# Mutating an antibody against a VbhA domain protein

The target is an antitoxin VbhA domain-containing protein from Corynebacterium, possibly just one domain of it. Its binding site combines helical surface with neighboring loops.

Target sequence: MKLKVRRFTNAELRARQRDLRAKLTESLGVALPSDDVLKELAWSGGFTYEQRDIYDELRRVESLLGER

Starting antibody Fv: VH: QITLKESGPTLVKPTQTLTLTCTFSGFGPSSEYGLDSWIRQPPGKALEWLASILGENIKSYNPSLKSRLTVTKDTSKNQVVLTMTNMDPVDTATYYCARVERRSFAYWGQGTLVTVSS VL: DIQMTQSPSSLSTSVGDRVTITCRASQDIEKYLAWYQQKPGKAPKLLIYDATSLQSGVASRFSGSGSGTDFTFTISSLQPEDVATYFCQQNLTNQRTFGQGTKLEIK

Predicted complex (target, then binder):
Amino acid sequence: MKLKVRRFTNAELRARQRDLRAKLTESLGVALPSDDVLKELAWSGGFTYEQRDIYDELRRVESLLGER
Amino acid sequence: QITLKESGPTLVKPTQTLTLTCTFSGFGPSSEYGLDSWIRQPPGKALEWLASILGENIKSYNPSLKSRLTVTKDTSKNQVVLTMTNMDPVDTATYYCARVERRSFAYWGQGTLVTVSS
Amino acid sequence: DIQMTQSPSSLSTSVGDRVTITCRASQDIEKYLAWYQQKPGKAPKLLIYDATSLQSGVASRFSGSGSGTDFTFTISSLQPEDVATYFCQQNLTNQRTFGQGTKLEIK
């Protein structure tokens, strides 16, 4: 899934962040792990295709918000 | 040095449940972040990934076998346990545990042959 | 499910020869390919990760190349101790899949 390139407000980015976090939680089937655990899943190749796509978009949104 | 060792029965009857335990020792700096996995290899055939676990609650399973597999980890005992239900002669294989580093299986146990026959 | 196809299935060659084994993925796996060596009765040993990176403690005669769907494993000068079966493995996602293996023998 490709991200559309457009400008987002901080309010829009926060809403997208909440939605992506909820989707990732649902896909993992457990409460959303810490950032360190999520990075380990990404680094180790522990995600499904869907989870990887959600996580990559979440990382992009959080980078735009100045969060890491 | 990290070492892994599989233990459990070597002979199982059809329909029975297989339980295998992987015991870790010799932890290194990266051991907390390793993805621990079970892989099997039927005699003379390709390796097949079965299941993985990170921490105690983040699990993944081979979709073709998911209904038969359960993986758990007990960090206090340094053990990862695989349960596989409804064993069949086609499940005869060497079963390995392994730890992932940089996406690849960097550490392997020696493997244990499990034979499923009447 | 990503299928990995190795070629050849077996290979017999002489000490000192260059050995080339190929692995094709059924879809783009970027660089996320590993190569393993397995000797009879032993667990696989990781040789190459991320398509081209040599695992610590592995001899420099082993190398890997490729990305996307087509990958090559090379032994620059075959040694007697290299008799083994070699497997590729994709790890783009959690559902890891392996090639069928290439059995390497010395003539």

Antibody residues carry H: for the heavy chain or L: for the light, numbered sequentially along each chain. Target residues have no prefix. The site runs from a helix bearing V37 and E40 through S44, across the G45 to T48 loop, and on to helical Y49 and R52. All structures and outcomes here are computed predictions, untested by experiment.

## Trial 1: H:R103S

What happens when this CDR-H3 arginine shrinks to serine?

Prediction: The mutation is strongly disfavored by the calculation. H:R103 hydrogen-bonds to the A42 backbone and rests against S44 and G45, whereas the serine variant has no reliable bound position. Serine is probably too short to reach the end of this helix.

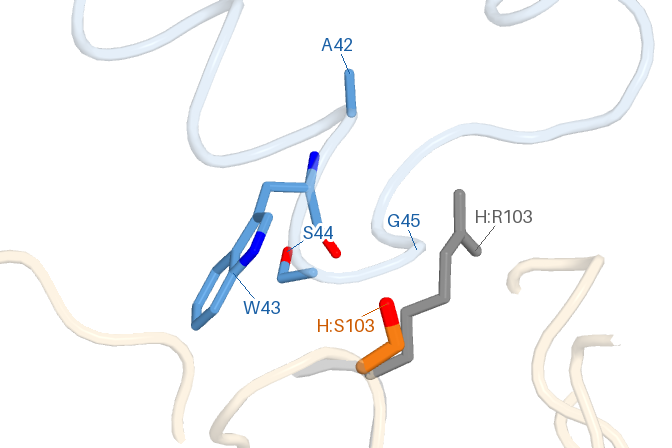
H:R103S overlaid on the earlier pose near A42, W43, S44 and G45, with the old side chain gray, the new orange and target residues blue. Here and below, any dashes link polar atoms that lie close in one sampled model; some don't hold up in repeat predictions, and the text doesn't count them.

## Trial 2: L:T93I

How does isoleucine compare with threonine in CDR-L3?

Prediction: Predicted affinity is much higher, and the mutation is kept. Threonine touches T48 and Y49, while isoleucine contacts just Y49. A larger, nonpolar side chain may suit the tyrosine ring better than one bearing a hydroxyl.

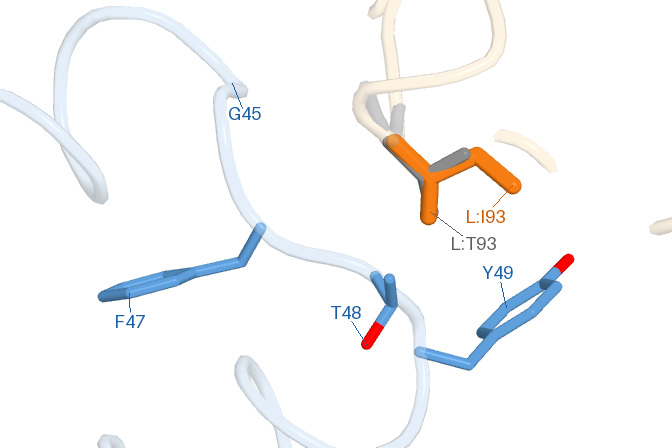
L:T93I with target residues G45, F47, T48 and Y49.

## Trial 3: L:N94M

What does methionine do in place of the neighboring asparagine?

Prediction: This variant is expected to be a weaker binder than the best design so far. Either residue makes backbone hydrogen bonds with G45 and F47 and lies against G46, F47 and T48. The contacts therefore leave the loss unexplained, though a long, flexible side chain may be costly to hold still.

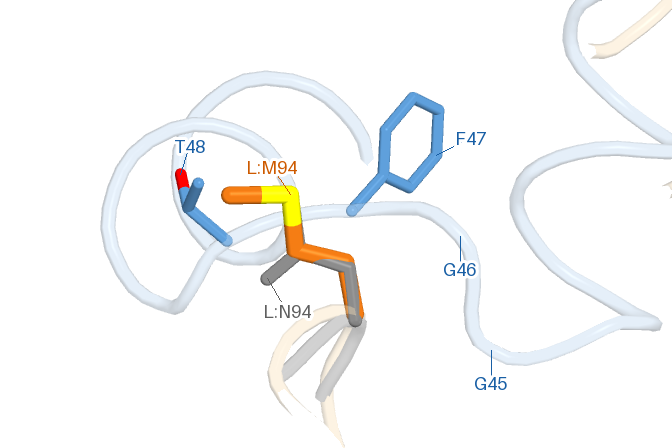
L:N94M beside target residues G45 through T48.

## Trial 4: H:R103N

How does a neutral amide compare with arginine in CDR-H3?

Prediction: The predicted effect is strongly negative. Arginine bonds to A42 and contacts S44 and G45, despite lying near the like charge of R52. Asparagine removes that charge, yet its complex cannot be placed with confidence. Arginine's reach and bonding apparently outweigh any repulsion.

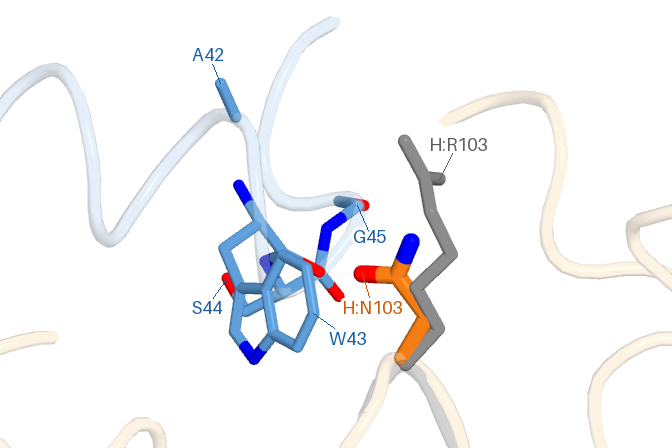
H:R103N overlaid on the earlier pose, with target residues A42 through G45.

## Trial 5: H:N57D

What follows from turning a CDR-H2 amide into an acid?

Prediction: Predicted affinity is about the same, so asparagine stays. Both residues merely graze V30, which suggests that the new charge has little to interact with.

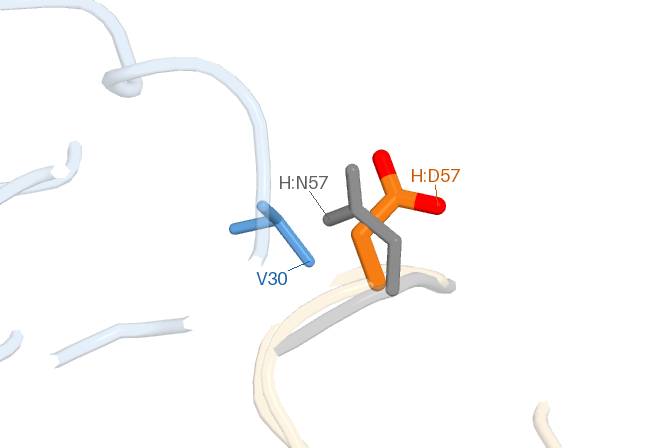
H:N57D with target residue V30.

## Trial 6: H:L54F

What if a CDR-H2 leucine becomes aromatic?

Prediction: The calculation favors the mutation, and it joins L:T93I in the best design so far. Phenylalanine keeps leucine's contacts with E40 and L41 and adds V37, while H:Y33 now meets E40. The broad ring plausibly covers more of this helix face.

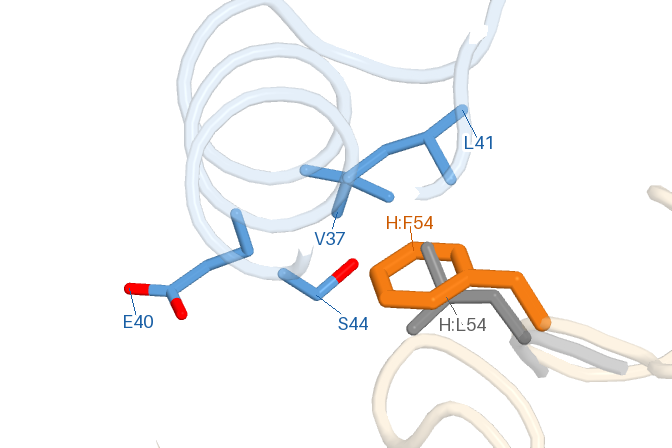
H:L54F with target residues V37, E40, L41 and S44.

## Trial 7: L:D28M

How does exchanging a CDR-L1 acid for methionine play out?

Prediction: The predicted effect is neutral, and aspartate remains. It only brushes Y49, and methionine makes no lasting target contact, so the position appears peripheral.

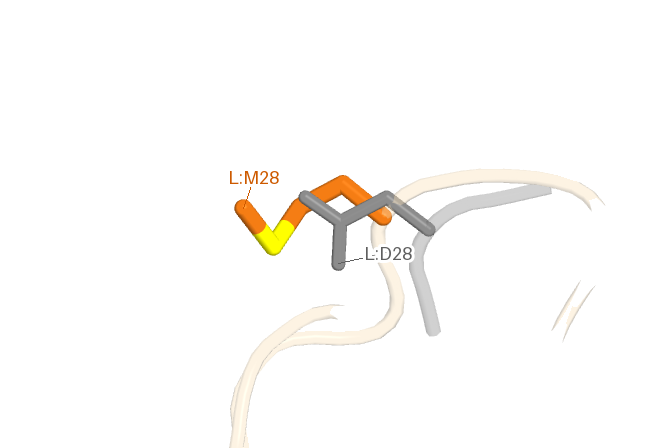
L:D28M, with no target residue near enough to draw.

## Trial 8: H:L35T

What comes of a smaller, more polar residue in CDR-H1?

Prediction: The calculation shows no clear preference, and leucine is retained. Leucine sits against S44, which threonine scarcely reaches. That packing seems to contribute little.

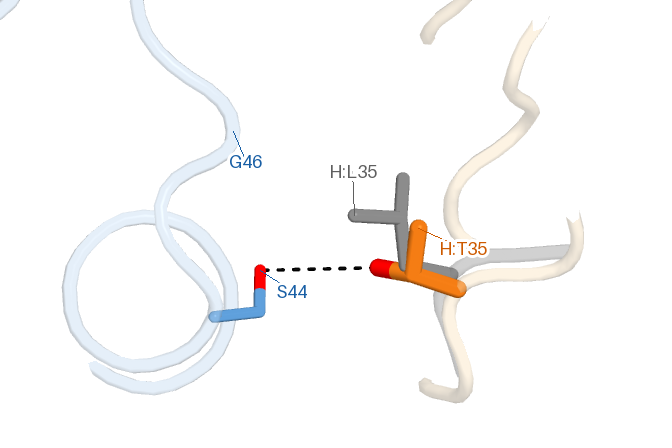
H:L35T with target residues S44 and G46.

## Trial 9: L:D28Y

What if the CDR-L1 aspartate becomes tyrosine?

Prediction: Expected binding is essentially unchanged, and the mutation is set aside. Tyrosine, like aspartate, only skims Y49, so its ring finds no substantial packing. L:Q27 also stops packing against Y49, with no evident net cost.

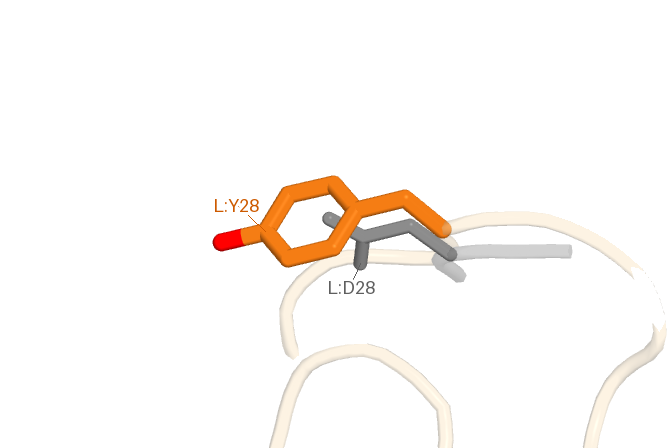
L:D28Y, with no target residue within drawing range.

## Trial 10: L:N94A

What happens when the CDR-L3 asparagine is trimmed to alanine?

Prediction: Predicted affinity holds level, and alanine is not adopted. Packing with F47 and T48 disappears, but the G46 contact and the hydrogen bonds with G45 and F47 persist. Those bonds join backbone to backbone, so they do not require asparagine's side chain.

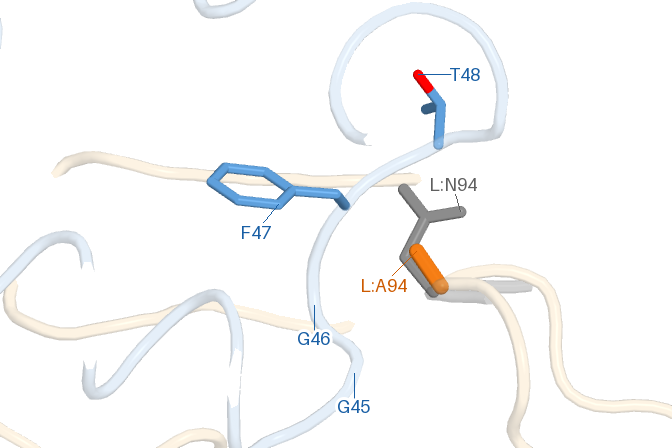
L:N94A alongside target residues G45 through T48.

## Trial 11: H:R103E

What does reversing this CDR-H3 charge do?

Prediction: The variant is expected to be a far weaker binder. Arginine's hold on A42, S44 and G45 gives way to an uncertain pose. The exposed carbonyls at a helix's C-terminal end generally welcome positive hydrogen-bond donors, so glutamate is probably a poor match.

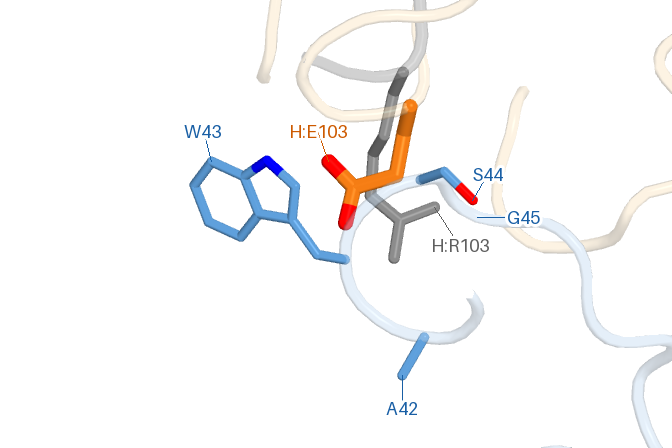
H:R103E with target residues A42 through G45.

## Trial 12: L:N94V

How does valine fare in place of the CDR-L3 asparagine?

Prediction: The predicted effect is positive, and valine is carried forward with L:T93I and H:L54F. The backbone bonds to G45 and F47 and the packing with G46, F47 and T48 all remain, so contacts alone do not explain the gain. Valine's compact, branched shape may steady the backbone and fit snugly, where alanine offers less surface and methionine is too long or mobile.

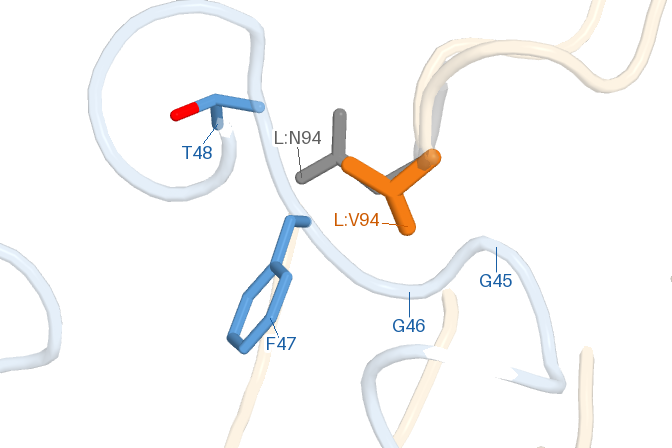
L:N94V next to target residues G45 through T48.

## Trial 13: H:R103L

What if the CDR-H3 arginine gives way to nonpolar leucine?

Prediction: Predicted affinity is lower than for the best design so far. Leucine still meets S44 but loses G45 and the A42 hydrogen bond, and the salt bridge between L:E30 and R52 also goes. Its hydrocarbon may partly mimic arginine's stem, which would explain a milder loss than with serine, asparagine or glutamate.

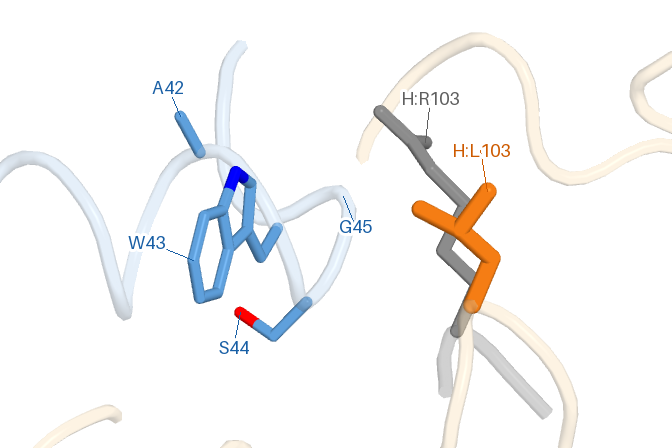
H:R103L beside target residues A42 through G45.

## Trial 14: L:L92I

What is the effect of moving a side-chain branch in CDR-L3?

Prediction: The mutation is neither favored nor disfavored by the calculation, so leucine stays. Both isomers lie against Y49 and R52, apparently offering similar nonpolar surface. L:I93 picks up a T48 contact without clear benefit.

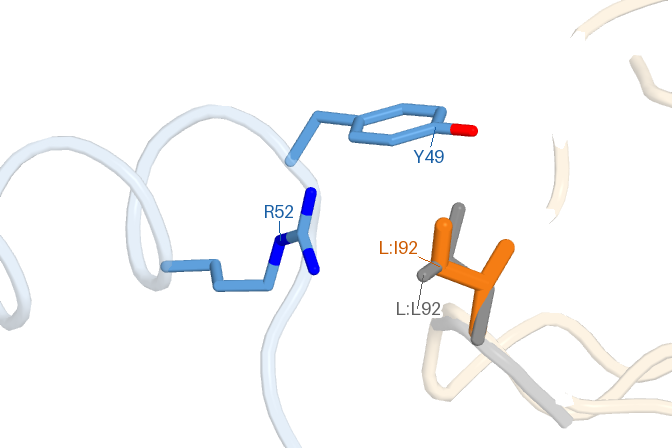
L:L92I with target residues Y49 and R52.

## Trial 15: L:D28F

How does phenylalanine compare with the CDR-L1 aspartate?

Prediction: The variant is expected to bind about equally well and is not kept. Aspartate has no persistent contact in this background, and the ring only grazes Y49, while H:F54 loses touch with V37. This CDR-L1 position again seems too remote to matter much.

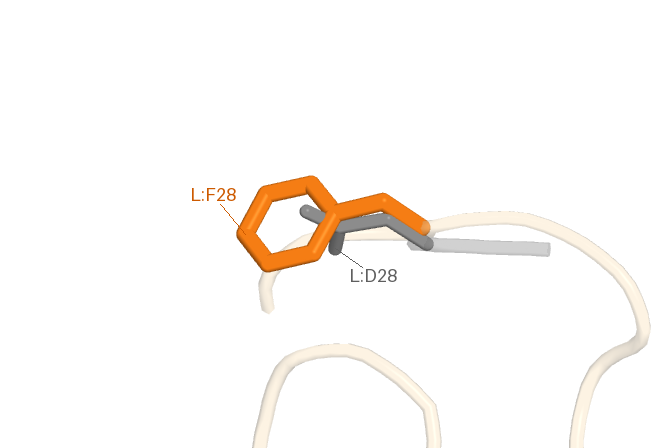
L:D28F, with no target residue close enough to show.

## Trial 16: L:E30R

What happens when a CDR-L1 charge flips from negative to positive?

Prediction: Predicted affinity hardly moves, and glutamate remains. Its salt bridge with R52 is replaced by like charges in proximity, which would ordinarily be unfavorable. The contacts do not account for this tolerance, although water may screen the charges.

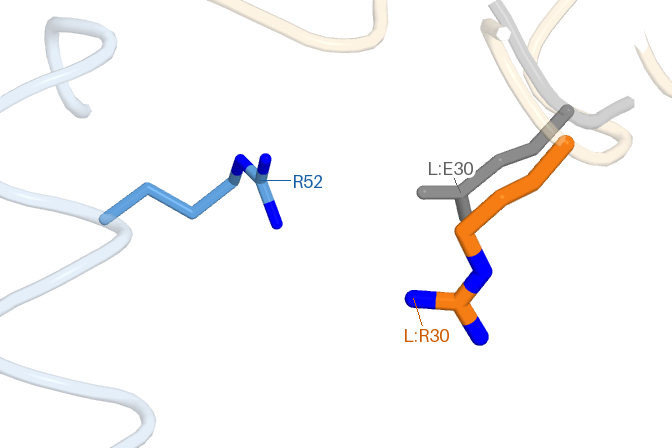
L:E30R with target residue R52.

## Trial 17: L:Q27L

What does leucine do in place of a CDR-L1 glutamine?

Prediction: The predicted effect is negligible, so glutamine is retained. Leucine gives up the hydrogen bond to Y49 but still leans on that residue. The bond may be worth little more than bonding to water.

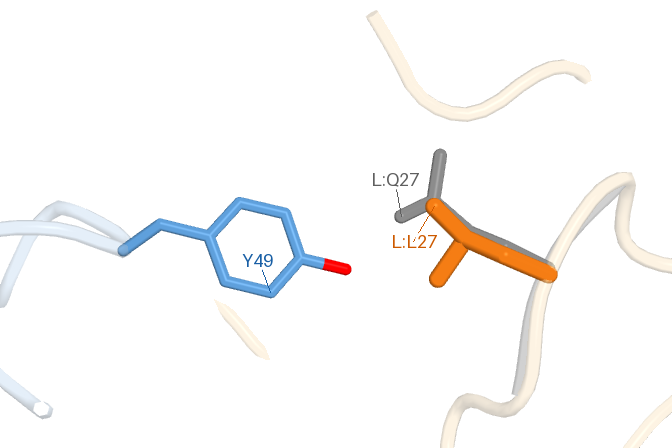
L:Q27L with target residue Y49.

## Trial 18: H:E32F

What follows when a CDR-H1 acid becomes aromatic?

Prediction: The calculation rates the designs about equally, and the mutation is dropped. Glutamate makes only glancing contact with V37, and phenylalanine finds no consistent partner, so its nonpolar surface seems to go unused.

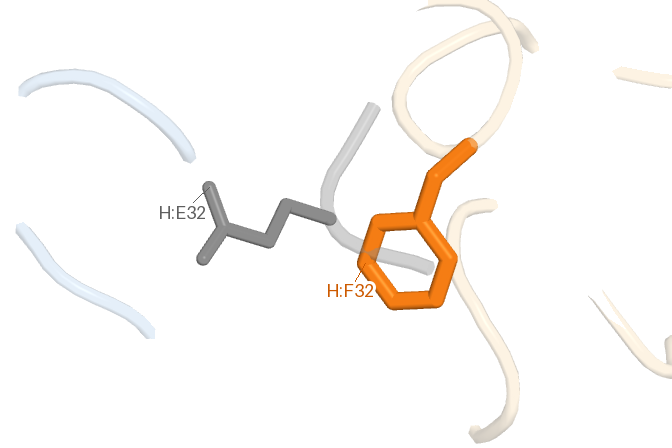
H:E32F, with the old binder overlaid on the new pose and no target residue near enough to draw.

## The design with L:T93I, H:L54F and L:N94V

The best design overall carries these three mutations. Its predicted affinity is far higher than the starting antibody's, and its interface is modelled with confidence.

Final sequence: VH: QITLKESGPTLVKPTQTLTLTCTFSGFGPSSEYGLDSWIRQPPGKALEWLASIFGENIKSYNPSLKSRLTVTKDTSKNQVVLTMTNMDPVDTATYYCARVERRSFAYWGQGTLVTVSS VL: DIQMTQSPSSLSTSVGDRVTITCRASQDIEKYLAWYQQKPGKAPKLLIYDATSLQSGVASRFSGSGSGTDFTFTISSLQPEDVATYFCQQNLIVQRTFGQGTKLEIK

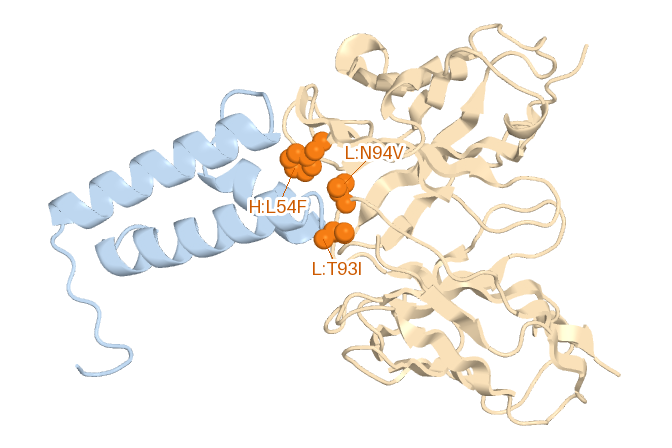
The final complex, with the target pale blue, the binder pale orange and side chains that differ from the start as orange spheres.

## What does this target want from a binder?

The predictions favor hydrogen bonds to the target's backbone where helix turns into loop. H:R103 engages A42, L:R96 engages S44 and G45, and the main chain of L:V94 pairs with G45 and F47. Arginine is preferred over every replacement tried at H:103, while the importance of L:R96 is untested.

Around these bonds, the calculation favors well-fitted nonpolar side chains: an aromatic ring at H:54 against V37, E40 and L41, isoleucine at L:93 against Y49, and compact, branched valine at L:94 against the loop.

It disfavors short polar, acidic or purely nonpolar replacements at H:103, and long, flexible methionine at L:94. Little predicted gain comes from adding hydrophobic bulk at L:28 or H:32, where side chains hardly reach the target.